# Shaping a minibinder against an RsbRD N-terminal domain protein

A methionine, with its flexible, sulfur-bearing side chain, sits in a helical stretch of the target, a bacterial RsbT co-antagonist protein RsbRD N-terminal domain-containing protein.

Target sequence: MLSHRLIQLIQDHADGLTREALQDLLTNSRTPSFRKVPCEEIEARIGALYRNLGNWIGAPDDAVRAGYEDWGRKRFRQGIPVSELIYTMILAKHHLRRYIRDHGLVEFSGDRIAPAELLPLQMHSLQEANTMIGEFFDRALYHLARGYELEGAAERPRAACATTTRAR

Starting minibinder, 70 residues: MTFEELKDAVFNGEAEVVPLSLDGYPLAALFTDDYVYVAYADRLLRFTPEEYKTEKAKEKVEEAIKEVKQ

All structures and binding outcomes here are computational estimates, and none has been measured. Each candidate carries mutations in the binder and is compared with the template, the best design up to that point.

## Helix 1 and the neighbouring strands

Is Phe11→Tyr/Gly13→Ala/Ala28→Ile predicted to be beneficial, detrimental or neutral?

Result: Detrimental. The mutations add a hydroxyl in helix 1, stiffen a loop and enlarge a side chain in strand 2. Neither this candidate nor the starting design can be placed reliably on the target, so contacts cannot explain the decline.

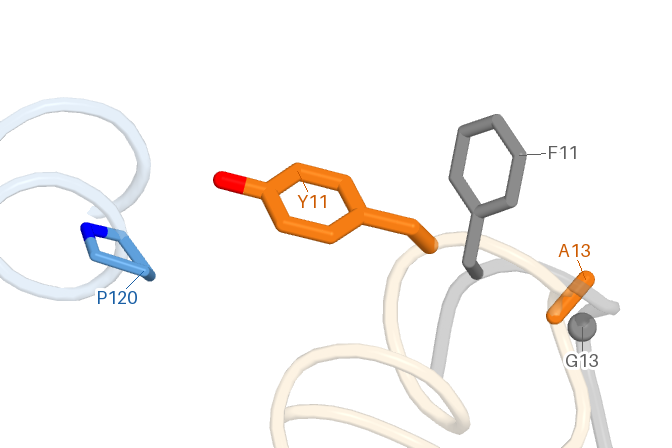
Phe11→Tyr/Gly13→Ala near target Pro120, with the old binder laid onto the new pose, old side chains in gray, new ones in orange and target residues in blue. Dashes in these pictures mark polar contacts in a single prediction; the text follows the consensus of the predictions, so the two can differ.

Where does Lys7→Asp/Asp8→Ala/Phe11→His stand against the template in predicted binding?

Result: Behind it. Helix 1 has one charge reversed, another removed and a hydrophobic ring made more polar, with no dependable pose before or after.

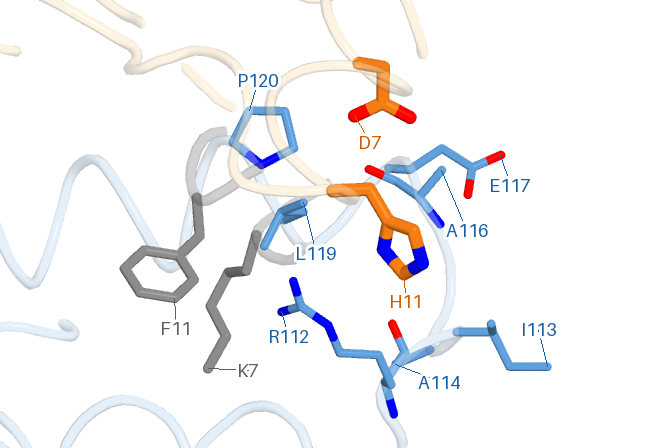
Phe11→His/Lys7→Asp near target Arg112, Glu117 and Leu119, with the old binder laid onto the new pose.

What is the expected consequence of Ala28→Phe?

Result: Reduced binding is predicted. An aromatic ring replaces a methyl in strand 2, and the pose stays uncertain. Both candidates that enlarge this residue fall behind, which may mean that room is limited.

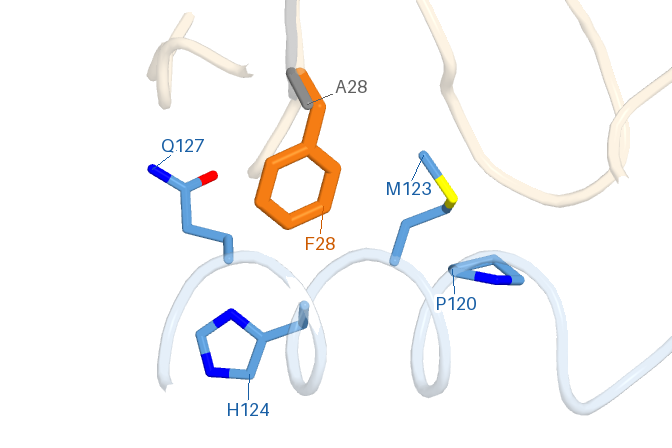
Ala28→Phe near target Pro120, Met123, His124 and Gln127, with the old binder laid onto the new pose.

Does Phe11→Tyr alone damage predicted binding?

Result: It does; modelled binding suffers. The only addition is a hydroxyl, so this helix 1 position may prefer a wholly nonpolar ring, though there are no reliable contacts to confirm it.

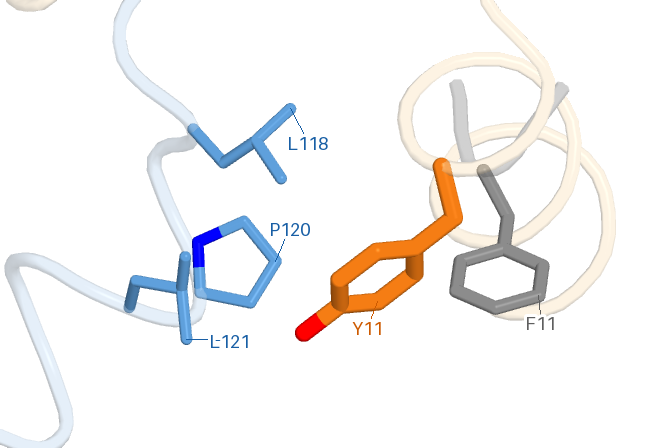
Phe11→Tyr near target Leu118, Pro120 and Leu121, with the old binder laid onto the new pose.

Is Phe11→Leu/Asn12→Gly/Glu16→Asn/Leu30→Glu expected to make the binder stick better?

Result: No, predicted binding worsens. Helix 1 loses a ring and gains a flexible glycine, while strand 1 loses a charge and strand 2 acquires one. Without a settled pose, the cause remains open.

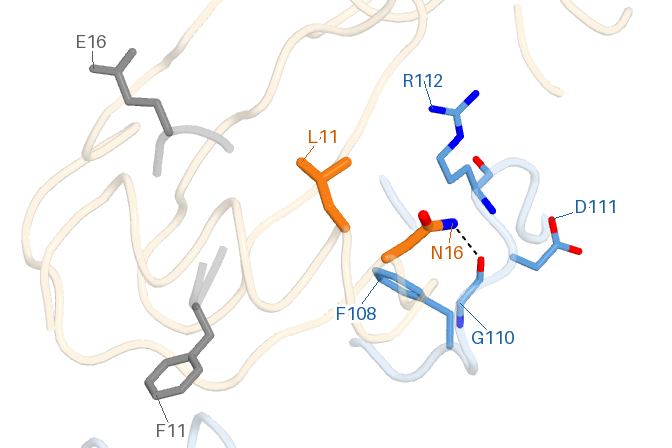
Phe11→Leu/Glu16→Asn near target Phe108, Asp111 and Arg112, with the old binder laid onto the new pose.

Which label fits the prediction for Phe3→Ala/Tyr25→Asn/Leu30→Ala: beneficial, detrimental or neutral?

Result: Detrimental. Large side chains shrink in helix 1 and strand 2. That could cost packing within the binder or against the target, but the placement is too uncertain to tell.

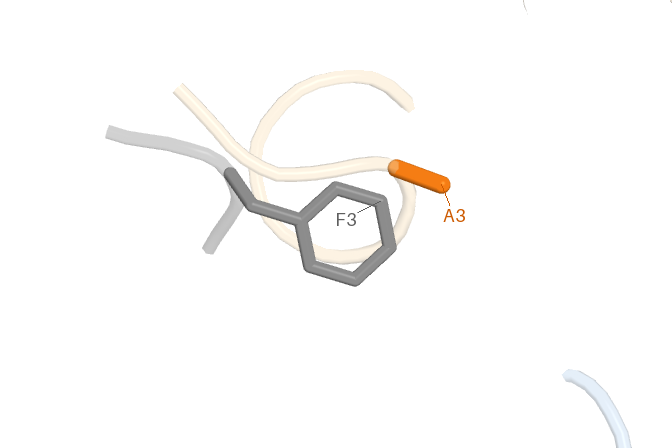
Phe3→Ala, with the old binder laid onto the new pose and no target residue close enough to draw.

Where does Pro19→Leu place the binder relative to the template?

Result: Ahead in predicted binding, and the mutation is kept. A credible pose emerges, with Leu19 in strand 1 resting against target Pro120 and His124. Leucine offers a larger nonpolar surface and restores the backbone NH that proline lacks, so it may help both the contact and the strand.

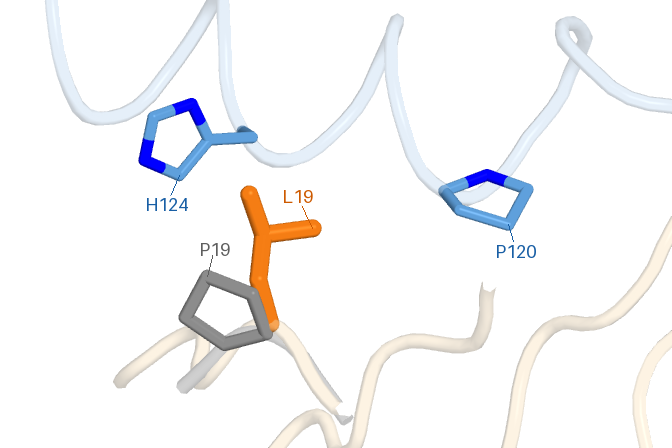
Pro19→Leu beside target Pro120 and His124.

## The face against target Met123

How does Phe3→Ile/Leu6→Arg/Lys7→Ser/Asn12→Gly affect modelled binding?

Result: It is greatly reduced, and the pose becomes uncertain. In the template's helix 1, Phe3 meets target Leu119 and Met123, Leu6 grazes Met123, Lys7 lies against target Met123 and Leu126, and Asn12 hydrogen-bonds to target Arg97. Adding charge and shortening side chains beside this nonpolar patch may be costly, but no single mutation can be blamed.

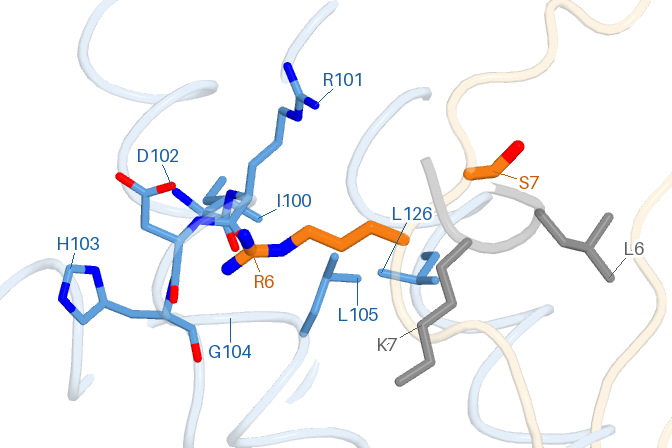
Lys7→Ser/Leu6→Arg laid onto the earlier pose, near target Ile100, Arg101, Leu105 and Leu126.

Is Lys7→Leu/Pro26→Leu/Phe31→His predicted to harm binding?

Result: Yes, computed binding weakens. Leu7 keeps target Leu126 but trades Met123 for Leu105. In strand 2, Leu26 packs against target Pro120 and Leu121, where proline only brushed Pro120, and position 31 has no lasting contact either way. Losses elsewhere may outweigh the gains: binder Val10, Phe11 and Val17 come away from target Leu126, Arg97 and Met123, respectively.

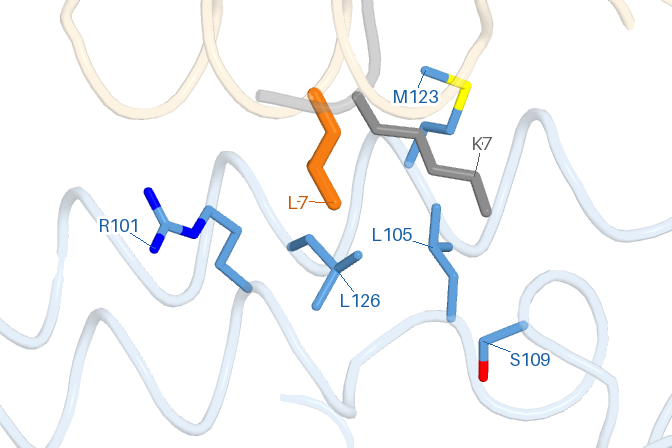
Lys7→Leu among target Leu105, Met123 and Leu126.

Should Leu30→Ala give a tighter hold on the target?

Result: No, the predicted hold is weaker. Leu30 in strand 2 lies against target Met123, and with alanine the binder has no reliable placement. A methyl is probably too short to supply the same hydrophobic packing.

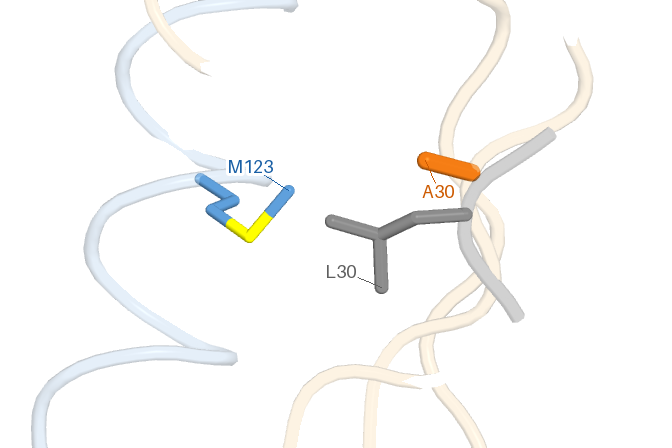
Leu30→Ala beside target Met123.

Does Glu4→Gln/Asp8→Gln/Leu27→Lys come out as beneficial, detrimental or neutral?

Result: Beneficial in the prediction, and this becomes the template. Gln4 hydrogen-bonds to target Ser109, whereas glutamate had no regular partner. Position 8 exchanges a salt bridge with target Arg101 for packing against Leu105, position 27 still skims target Pro120, and binder Asn12 loses its bond to target Arg97. Neutral amides may suit this edge of helix 1, though their effects are not isolated.

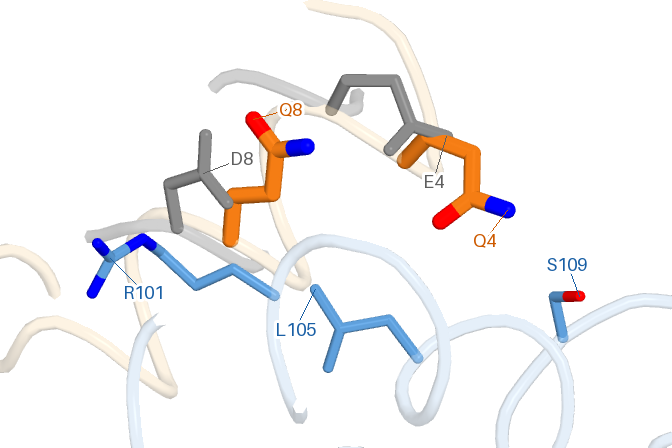
Asp8→Gln/Glu4→Gln near target Arg101, Leu105 and Ser109.

How does Leu6→Lys/Lys7→Ser/Ala39→Ser compare with the template?

Result: Far behind in predicted binding, with no trustworthy pose. In the template, binder Leu6 contacts target Met123, and Ala39 in strand 3 contacts target Leu119 and Pro120. Lys7 lies along target Phe108, Met123 and Leu126 while hydrogen-bonding to Gln122 and the Phe108 backbone. Serine cannot span that distance, and the other mutations put polar groups against nonpolar partners, so each could contribute.

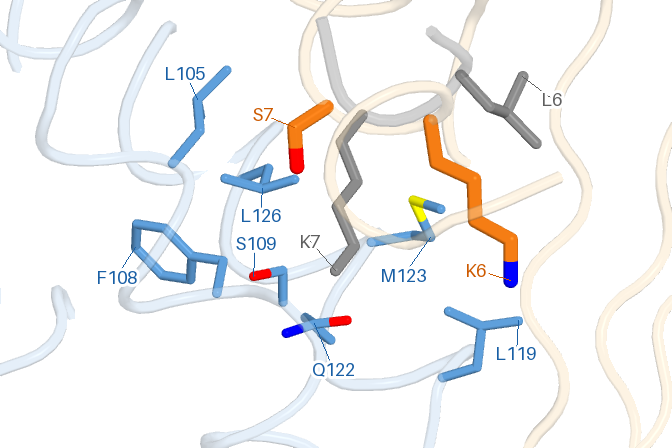
Lys7→Ser/Leu6→Lys laid onto the earlier pose, near target Phe108, Gln122, Met123 and Leu126.

What does Lys7→Arg/Val10→Arg/Val17→Ile/Leu19→Met do to computed binding?

Result: It reduces it sharply, leaving the pose unresolved. The template's Val10 nestles against target Met123, Leu126 and Gln127. In strand 1, Val17 contacts target Met123, His124 and Gln127, with a backbone hydrogen bond to Gln127. A long, charged arginine at position 10 seems a poor fit, but the changes to Val17 and to the packing residues Lys7 and Leu19 could also matter.

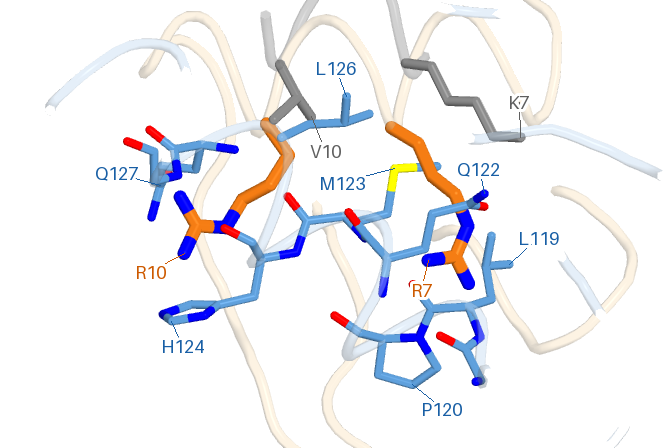
Lys7→Arg/Val10→Arg laid onto the earlier pose, near target Gln122, Met123, Leu126 and Gln127.

## The ends of helix 1 and the interface rim

Does Gln4→Val impair predicted binding?

Result: It doesn't; modelled binding improves, and valine is carried forward. The hydrogen bond to target Ser109 disappears and Val4 finds no steady partner, so local contacts do not explain the gain. The helix may shift: binder Phe11 gains target Ile133 and loses a backbone hydrogen bond to Asn130, while binder Phe3 leaves target Leu119.

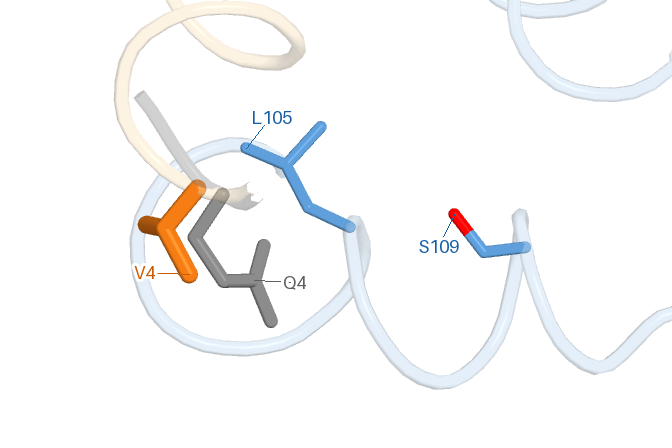
Gln4→Val near target Leu105 and Ser109.

Is the binder expected to stick better with Phe3→Ile/Lys7→Leu/Pro26→Leu?

Result: Yes, predicted binding improves, and all three are kept. Ile3 reaches target Leu119, where phenylalanine only grazed Met123. Leu7 adds target Val106 and Gln122 to Met123 and Leu126, and Leu26 turns a glancing contact with target Pro120 into packing across Glu117, Pro120 and Leu121.

Elsewhere, binder Val4, Phe11 and Ala41 gain target Glu107, Leu6 and Ala116, respectively, while binder Leu6, Phe11 and Val17 lose packing against target Met123, Arg97 and His124. Broader hydrophobic coverage plausibly helps. However, the same two leucines fare worse alongside Phe31→His on an earlier template, so their context appears to matter.

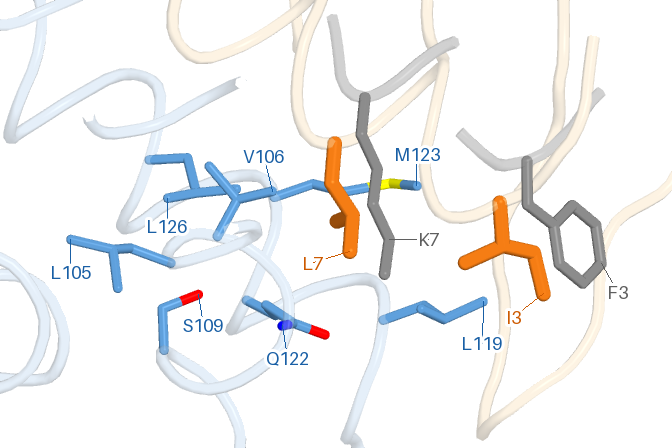
Lys7→Leu/Phe3→Ile among target Val106, Leu119, Gln122, Met123 and Leu126.

Is the predicted effect of Val4→Gln/Asp23→Asn/Lys27→Ala/Lys58→Arg beneficial, detrimental or neutral?

Result: Beneficial, and the candidate becomes the template. Gln4 lightly touches target Gly104 and Glu107, replacing valine's packing against Glu107. Position 27 still brushes target Pro120, while loop position 23 and helix 3 position 58 make no lasting target contact. These contacts leave the gain unexplained, and the return to glutamine cannot be credited on its own.

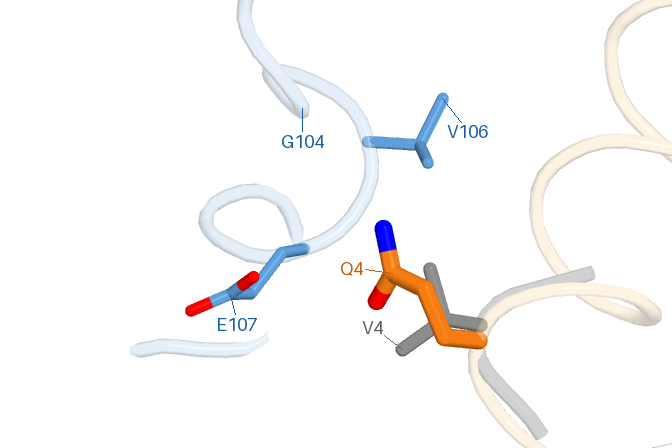
Val4→Gln near target Gly104, Val106 and Glu107.

Where does Ile3→Val/Val17→His/Ala41→Ile/Asp42→Met stand relative to the template?

Result: Far behind in modelled binding, and without a dependable pose. In the template, Ile3 packs against target Leu119, and Val17 against target Met123 and Gln127. Loop residue Ala41 meets target Ala116 and shares a backbone-to-backbone hydrogen bond with Leu119, while Asp42 skims target Pro115, Leu118 and Leu119. Extra bulk at position 17 or 41 could disrupt these close approaches, though neither is tested alone.

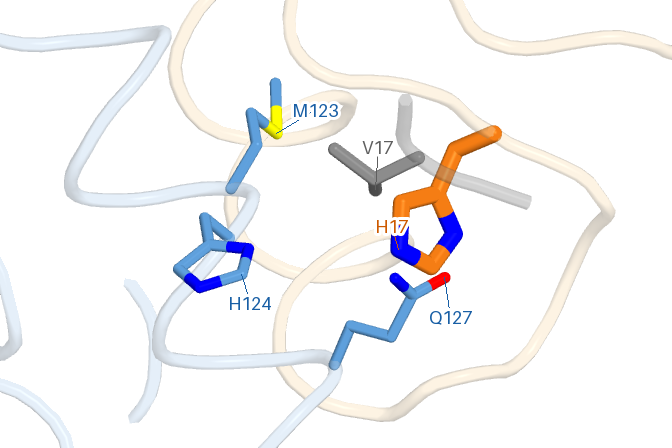
Val17→His laid onto the earlier pose, near target Met123, His124 and Gln127.

What binding consequence is predicted for Leu7→Tyr/Phe11→Tyr/Glu14→Ile?

Result: A large reduction, with no reliable placement. The template's Phe11 sits among target Leu6, Ile100, Val106, Ala129, Asn130 and Ile133. Burying a hydroxyl in this mostly nonpolar pocket may be costly, consistent with the decline for Phe11→Tyr alone. Tyrosine could also crowd Leu7's place against target Met123 and Leu126. Loop residue Glu14 has no steady contact to lose.

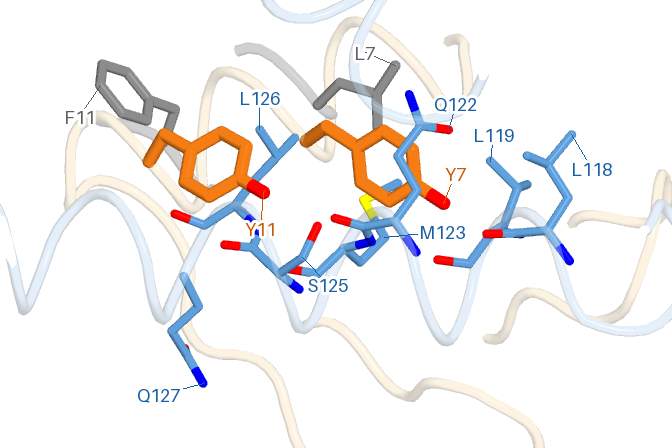
Phe11→Tyr/Leu7→Tyr laid onto the earlier pose, near target Gln122, Met123, Leu126 and Gln127.

## The whole interface

The best design overall is the candidate made by Val4→Gln/Asp23→Asn/Lys27→Ala/Lys58→Arg. It has a confidently modelled interface and is predicted to bind far better than the start, from which it differs by Phe3→Ile/Glu4→Gln/Lys7→Leu/Asp8→Gln/Pro19→Leu/Asp23→Asn/Pro26→Leu/Leu27→Ala/Lys58→Arg.

Final sequence: MTIQELLQAVFNGEAEVVLLSLNGYLAAALFTDDYVYVAYADRLLRFTPEEYKTEKAREKVEEAIKEVKQ

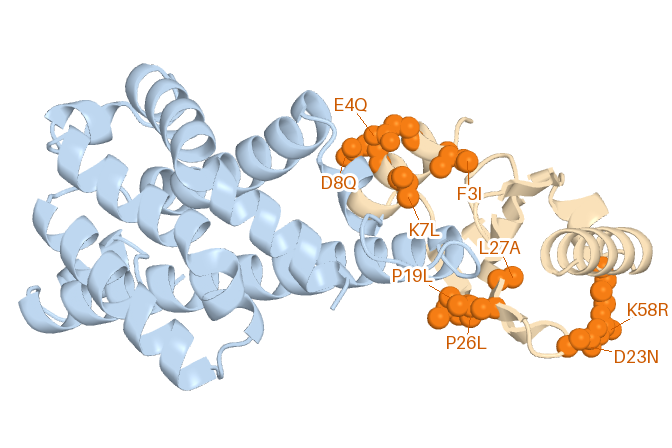
The final complex, with the target in pale blue, the binder in pale orange and side chains that differ from the start as orange spheres.

The predictions favor medium-sized aliphatic side chains around target Met123, supplied by binder Leu6, Leu7, Val10, Val17 and Leu30. Beside them, binder Leu19, Leu26 and a small Ala28 cover target Pro120, while binder Ile3, Ala39 and Leu44 cover target Leu119. Single mutations directly support leucine at positions 19 and 30.

They also favor phenylalanine at binder position 11, in the pocket lined by target Ile100 and Ile133, and accommodate a neutral Gln8 against target Arg101 and Val106. Backbone hydrogen bonds link binder Phe11, Val17 and Ala41 to target Arg97, Gln127 and Leu119, respectively.

In the binder, the predictions argue against tyrosine at 11, proline at 19, phenylalanine at 28 and alanine at 30. Less certainly, because these mutations come in groups, they disfavor charge at 6 or 10, serine at 7 or 39, and added bulk at 17 or 41.